# Mutating a nanobody against a Cladocopium goreaui CS domain-containing protein

Target, a CS domain-containing protein from Cladocopium goreaui: MRTEVFVPITDDVQAKDVTVDIRRSHLSVRVKDQLPLEGQLWKDIRADESGWLIDKEANQRCIIVTLIKRDAGRL

Starting nanobody (both chains numbered sequentially): QVQLVESGGSLVQPGGSLRLSCAASGRAFSVASMGWFRQAPGKEREFVAAIVLSVGFTNYADSAKGRFTLSRDNTKNTVYLQMNSLKPDDTAVYYCAAIRYAVIVRDEEFYDYWGQGTQVTVSS

The two are predicted to dock like this:
């Protein structure tokens, strides 16, 4: 099961300005010298299957982080 | 600790309008995004809309687009959901929810704080 997190950004932000650290139970998103998202996740995720990109959502440029949830039944 | 209190739920006829409010209190300064979920009888709770408070970026579920408008009043730590053209399918308990990050997420599991809900009934 997957979910998406949308981090709104200004038009001048490029992929080189973004650092996304996706771990089993932690996510951080850094944009230049700002840290708009940093914290523990409610559920564990599969970091090696998760990723991010920059695109528009509802006509707003965003960092779109796709998280693949770790499911206890997915043994 | 943050408390969320919804208000404005009521019985309305199809085609009618309602405005829901959600006020954040306690450590309200730590809330960066707020949103609305709803749960109809026998269904799972579903995302309706959310807003990033600092910049006003809003995102809507397909069922809400064009009919619902989410707005904010940061001086009152309050968000408003204006619901127009209401249909019987909109009948649900509406829950306010909040996150400490300036992001939009539709998955309820990411929301840190929840209100007790307000009932909206659209009766033909």
């Amino acid at each position: 099961m997957r979910t998406e997190v949308f981090v709104p950004i200004t038009d001048d932000v490029q992929a080189k300005d973004v650092t996304v650290d996706i771990r089993r139970s932690h996510l951080s998103v850094r944009v230049k010298d700002q840290l708009p998202l940093e914290g523990q996740l409610w559920k564990d995720i599969r970091a090696d299957e998760s990723g991010w990109l920059i695109d528009k959502e509802a006509n707003q440029r965003c960092i779109i982080v796709t998280l693949i949830k770790r499911d206890a039944g997915r043994l | 600790q943050v408390q969320l209190v919804e208000s404005g739920g009521s019985l309305v006829q199809p085609g009618g309008s309602l405005r829901l409010s959600c006020a954040a209190s306690g450590r309200a300064f730590s809330v960066a995004s707020m949103g609305w979920f709803r749960q109809a009888p026998g269904k799972e709770r579903e995302f309706v809309a959310a807003i990033v408070l600092s910049v006003g970026f809003t995102n809507y579920a397909d069922s809400a687009k064009g009919r619902f408008t989410l707005s904010r009043d940061n001086t009152k730590n309050t968000v408003y959901l204006q619901m127009n053209s209401l249909k019987p399918d909109d009948t649900a308990v509406y829950y306010c929810a909040a996150i400490r990050y300036a992001v939009i997420v539709r998955d309820e599991e990411f929301y840190d704080y929840w209100g007790q809900g307000t009932q909206v009934t659209v009766s033909s």

No binder here was made or tested; all structures and binding effects were predicted.

## Trial 1

F57M replaced a CDR2 phenylalanine that rested against the target's Pro8, Gln60 and Cys62. Set against the starting design, the variant was predicted to be a stronger binder and became the running best. Met57 kept those contacts and added the target's Glu57, while the binder's Phe110 reached target Val5. A flexible chain probably fitted this patch better than a rigid ring.

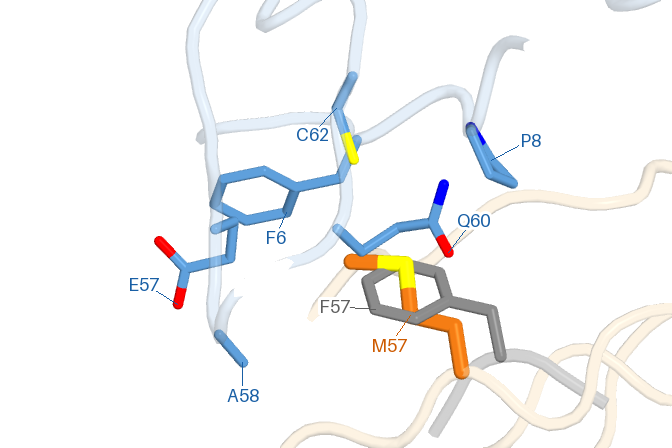
F57M (old side chain gray, new orange) with target residues in blue, including Pro8, Glu57, Gln60 and Cys62. Each close-up shows one of several predicted models, with close polar atoms joined by dashes; the text follows the consensus of the predictions, so the two can differ.

## Trial 2

Y101F+A102P+V103I altered CDR3. Tyr101 had touched target Leu37 and Glu38, hydrogen-bonding to the latter's backbone. Ala102 had grazed target Pro8 and Pro36, and Val103 had met target Val5, Val7 and Leu37.

Given these mutations, the model expected improved binding, and all three were carried forward. Phe101 lost the hydrogen bond but joined Pro102 against target Pro36, while Ile103 kept Val5 and Leu37. Nonpolar packing and a stiffer loop may have helped, though no single mutation could be credited.

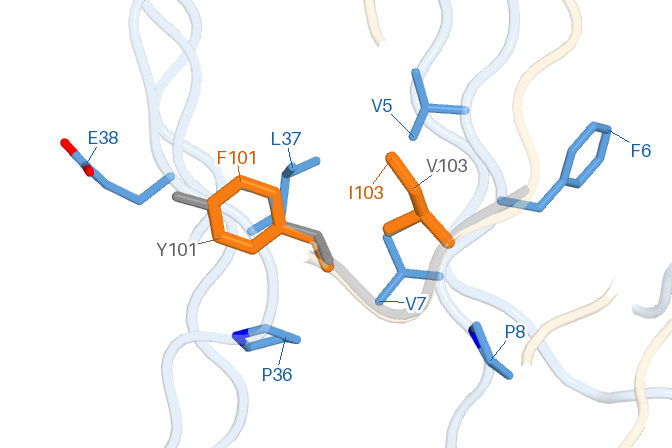
V103I and Y101F with target Val5, Val7, Pro36, Leu37 and Glu38.

## Trial 3

F29S+F101P+P102T changed CDR1's Phe29, which had no lasting target contact, and the two residues covering target Pro36 to Glu38. According to the structural model, binding decreased sharply. Pro101 held only Leu37, and Thr102 merely brushed the target, suggesting that the loop had lost much of its grip.

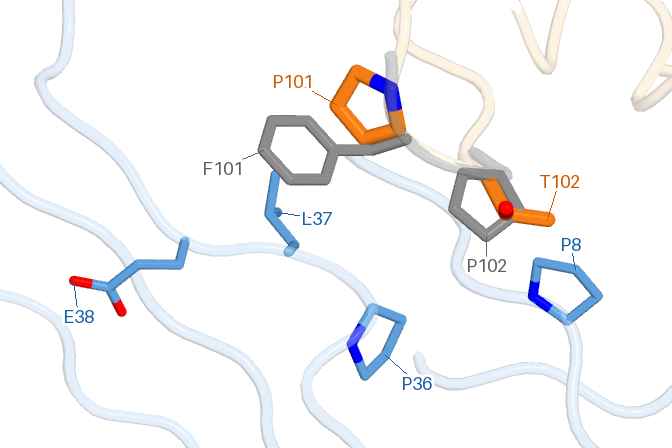
F101P and P102T with target Pro8, Pro36, Leu37 and Glu38.

## Trial 4

V55I+I104G+V105G changed CDR2's Val55, which touched target Pro8, and two CDR3 residues. Ile104 had lain against target Phe6, with a hydrogen bond between their backbones, and Val105 against target Val5.

The mutations probably left the binder holding the target far less tightly, and no reliable pose emerged. Consecutive glycines may have removed packing and loosened the segment paired with the target's strand.

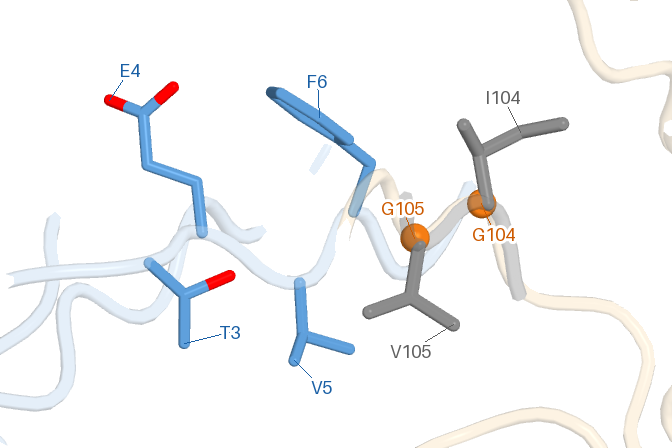
I104G and V105G with target Thr3, Glu4, Val5 and Phe6.

## Trial 5

F101R+P102A+I103V replaced the CDR3 residues contacting target Val5 and Pro36 to Glu38. Swapped into the running best, they greatly impaired predicted binding. Arg101 touched only Leu37, forming no salt bridge with Glu38; Ala102 left Pro36, and Val103 traded Leu37 for Val7. A charged side chain seemed a poor substitute for the ring, though the two reversions may have contributed.

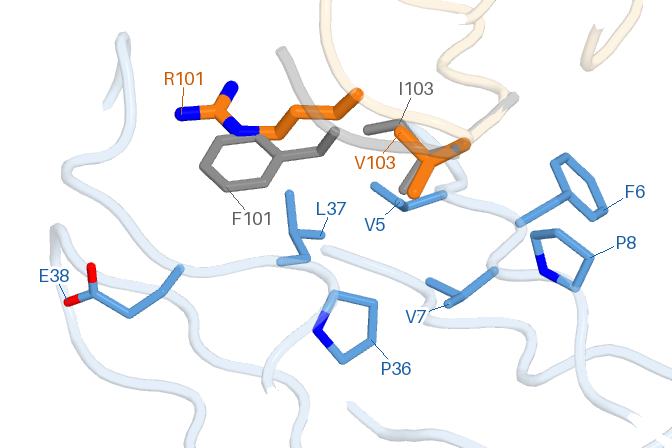
I103V and F101R with target Val5, Val7, Pro36, Leu37 and Glu38.

## Trial 6

P102W+I103L+E109D changed Pro102, on target Pro36, and Ile103, on target Val5 and Leu37. Glu109 had packed and hydrogen-bonded with target Trp42 and formed a salt bridge with Lys69.

Against the running best, this variant was a much weaker binder in the model. Leu103 kept both partners, but Asp109 kept only the salt bridge. Trp102 scarcely engaged, and the binder's Phe101 lost target Pro36 and Glu38, perhaps displaced by its bulky neighbor.

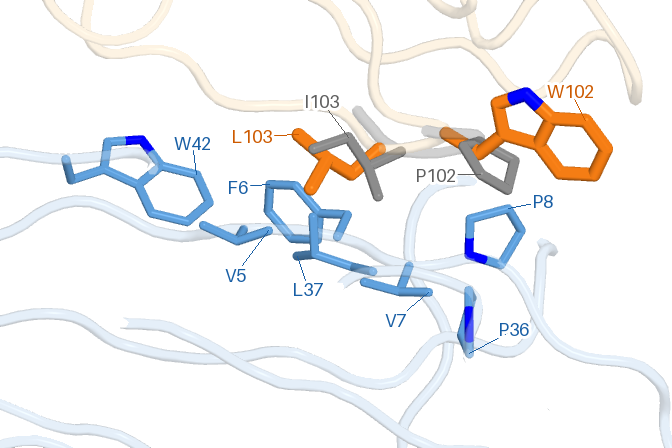
I103L and P102W with target Val5, Phe6, Pro8, Pro36 and Leu37.

## Trial 7

D107E lengthened a CDR3 aspartate that hydrogen-bonded to target Thr3 and formed a salt bridge with Lys69. Given this mutation, the model expected essentially unaltered binding, and it was not kept. Glu107 preserved the salt bridge and exchanged Thr3 for packing on target Trp42, apparently an even trade.

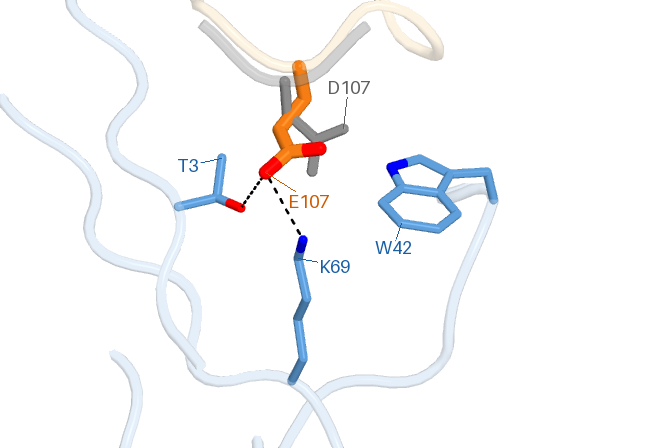
D107E with target Thr3, Trp42 and Lys69.

## Trial 8

V105T put a hydroxyl on the residue touching target Val5. According to the structural model, binding was about the same, and the running best stood. The similarly shaped threonine kept Val5 and hydrogen-bonded to target Glu4's backbone. The cost of shedding water, or the lost bond between binder Asp107 and target Thr3, may have offset that gain.

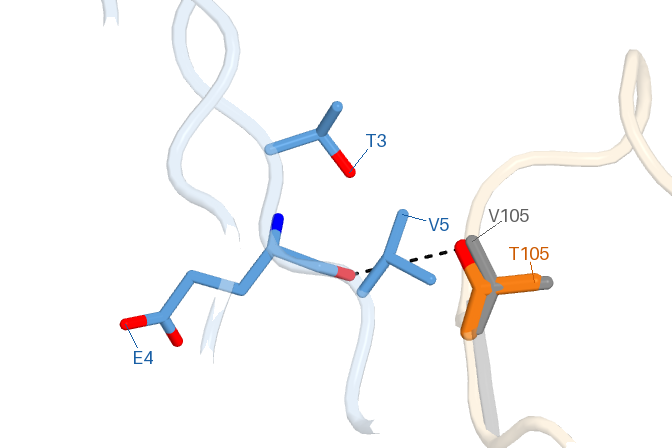
V105T with target Thr3, Glu4 and Val5.

## Trial 9

F101G+P102A+V105T changed the residues resting on target Pro36 to Glu38 and on Val5. The binder probably held the target less tightly as a result. All three new residues made only glancing contact. Since V105T alone had been neutral, losing the ring and the proline was the likelier cause.

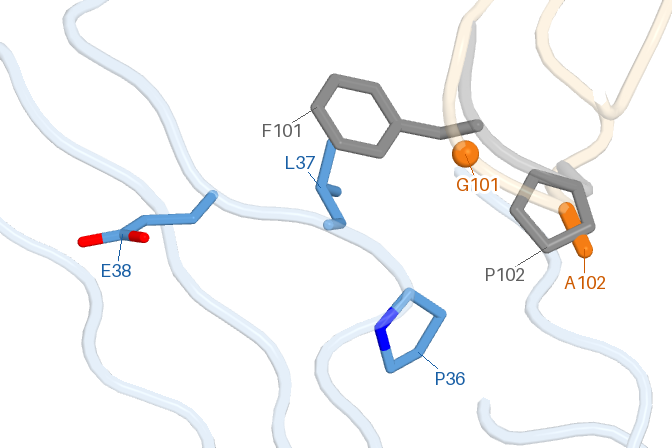
P102A and F101G with target Pro36, Leu37 and Glu38.

## Trial 10

P102L+V105H+F110I altered three CDR3 contacts: Pro102 with target Pro36, Val105 with Val5, and Phe110 with Val5 and Leu41. Introduced into the running best, the mutations severely impaired predicted binding. The model found no convincing placement, so contacts could not explain the result.

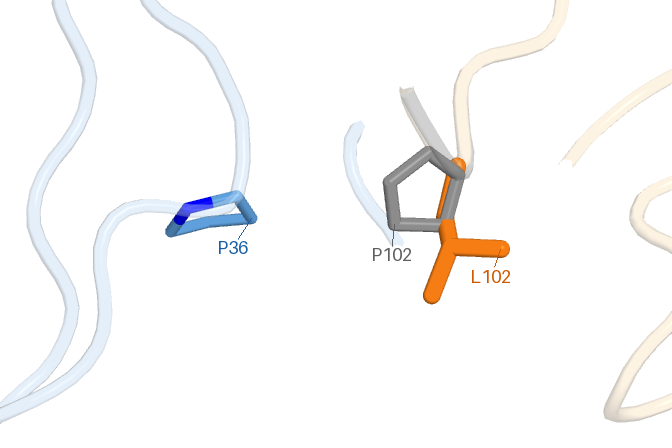
P102L, laid onto the earlier design's pose, with target Pro36.

## Trial 11

I103F+I104M+D107H replaced two isoleucines lying along target Val5, Phe6 and Leu37, and the aspartate bonded to target Thr3 and Lys69. This variant was predicted to be a far weaker binder than the running best.

Phe103 and Met104 preserved their predecessors' contacts, including the backbone bond, but His107 offered Lys69 only a hydrogen bond. Losing the charge pair may have mattered, as may losing the isoleucines, whose branching favors an extended backbone.

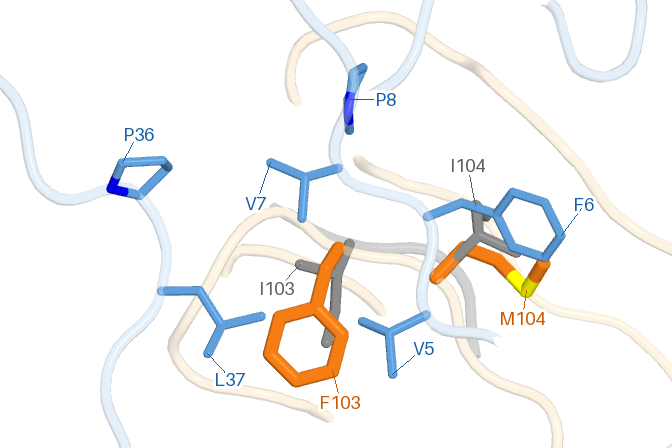
I103F and I104M with target Val5, Phe6, Val7 and Leu37.

## Trial 12

F29S alone replaced the CDR1 phenylalanine that lacked steady target contact. The model expected roughly unchanged binding, and the mutation was not retained. Ser29 also stayed off the target, and although binder Phe101 lost target Pro36, this apparently cost little. Trial 3's decline therefore pointed to its CDR3 mutations.

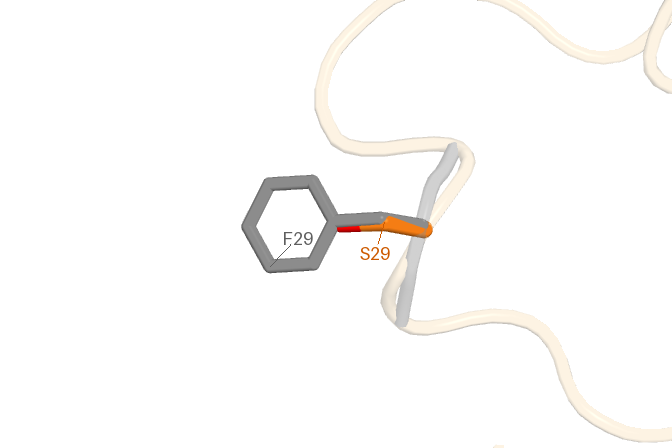
F29S, with no target residue close enough to be drawn.

## Trial 13

F101D+D107Q+E109L replaced the ring on target Pro36 to Glu38 and both acids paired with target Lys69, which also touched Thr3 or Trp42. According to the structural model, binding fell steeply, with no dependable pose. Plausibly, Asp101 was repelled by target Glu38 while Lys69 was left without either charged partner.

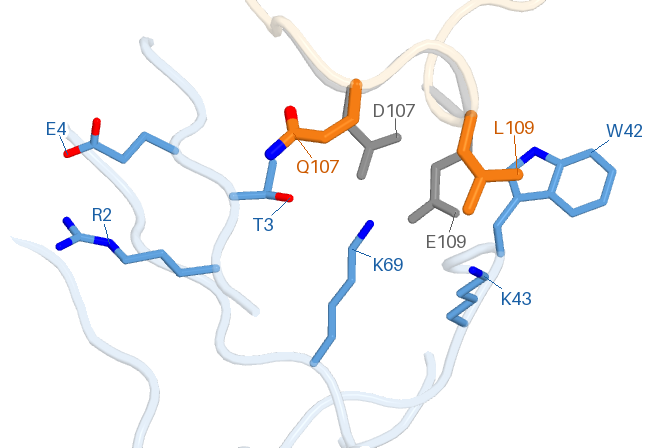
E109L and D107Q, laid onto the earlier design's pose, with target Thr3, Trp42 and Lys69.

## Trial 14

F101P alone removed the ring covering target Pro36, Leu37 and Glu38. It probably left the binder attached far less tightly. Pro101 kept only Leu37, and more distant contacts shifted just as in trial 3, so this mutation sufficed for a comparable decline. Because trial 9's glycine variant had suffered less, proline may have distorted the loop as well as removing packing.

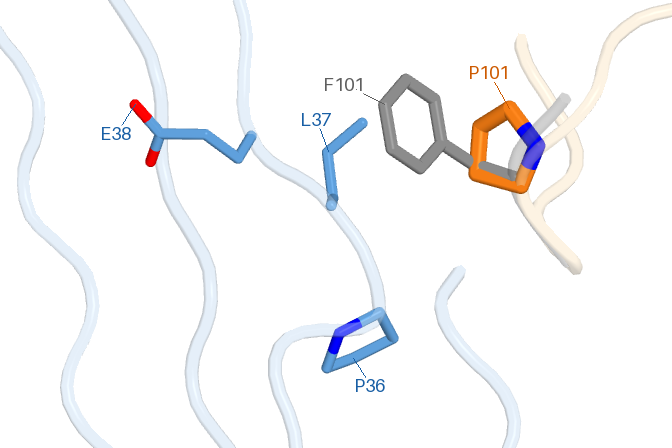
F101P with target Pro36, Leu37 and Glu38.

## Trial 15

F101L+I104M+E109W changed the same ring, the isoleucine on target Phe6, and the glutamate engaging target Trp42 and Lys69. Swapped into the running best, these mutations strongly impaired modelled binding.

Trp109 spread across target Leu41, Trp42, Lys43, Ile45 and Lys69 but could form no salt bridge, and Met104 kept Phe6. Leu101 reached only Leu37, while binder Pro102 lost target Pro36. The broad tryptophan contact apparently could not compensate for the losses.

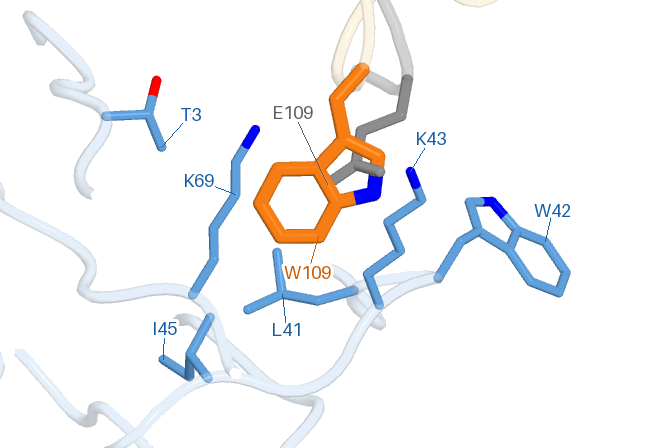
E109W with target Leu41, Trp42, Lys43, Ile45 and Lys69.

## Trial 16

A32G+D107E+E109G changed CDR1's Ala32, which had no persistent target contact, and both acids paired with target Lys69. Asp107 had also bonded to target Thr3, and Glu109 to Trp42. The variant was predicted to be a stronger binder than the running best and replaced it.

Glu107 kept the salt bridge and, with the binder's Phe110, packed against target Trp42, which Gly109 only skimmed. Gly32 stayed off the target. D107E alone had been neutral, so the gain presumably required one or both glycines. Removing the side chain at 109 may have let its neighbors settle around Trp42.

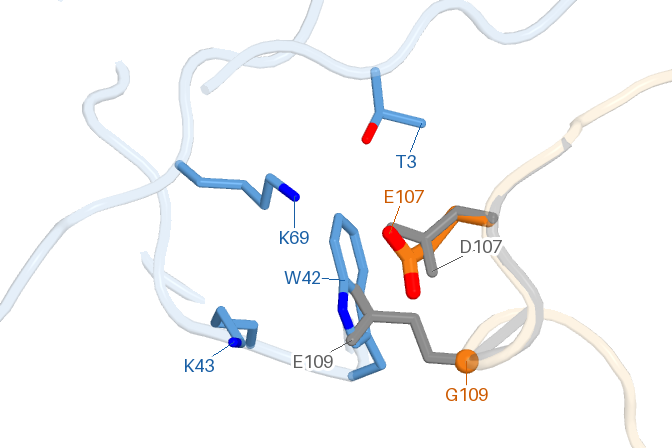
D107E and E109G with target Thr3, Trp42, Lys43 and Lys69.

## The final design

The best design overall carried A32G+F57M+Y101F+A102P+V103I+D107E+E109G. It had a confidently modelled interface and was predicted to bind far better than the start.

Final sequence: QVQLVESGGSLVQPGGSLRLSCAASGRAFSVGSMGWFRQAPGKEREFVAAIVLSVGMTNYADSAKGRFTLSRDNTKNTVYLQMNSLKPDDTAVYYCAAIRFPIIVREEGFYDYWGQGTQVTVSS

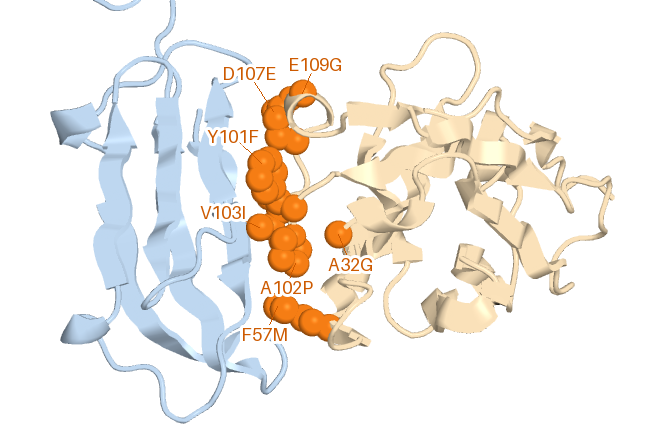
The whole final complex, with the target pale blue, the binder pale orange and side chains that differ from the start as orange spheres.

## What this target wants

The predictions favored a largely nonpolar CDR3 running along the target's Val5 and Phe6 strand. Binder Phe101 and Pro102 covered target Pro36 to Glu38, Ile103 bridged Val5 and Leu37, and Ile104 paired its backbone with Phe6. Position 105 accepted a small branched residue, valine or threonine. In CDR2, Val52 and Val55 met target Pro8, and flexible methionine was preferred to phenylalanine at 57.

Near target Trp42 and Lys69, the predictions favored an acid at binder position 107, with Phe110 packing on target Val5, Leu41 and Trp42. A second acid at 109 was dispensable in the final combination.

The clearest thing to avoid was proline at 101, and every variant without an aromatic ring there fared worse. Replacing Pro102, putting glycines at 104 and 105, or removing the charge at 107 also accompanied weaker predicted binding, though only ever alongside other mutations.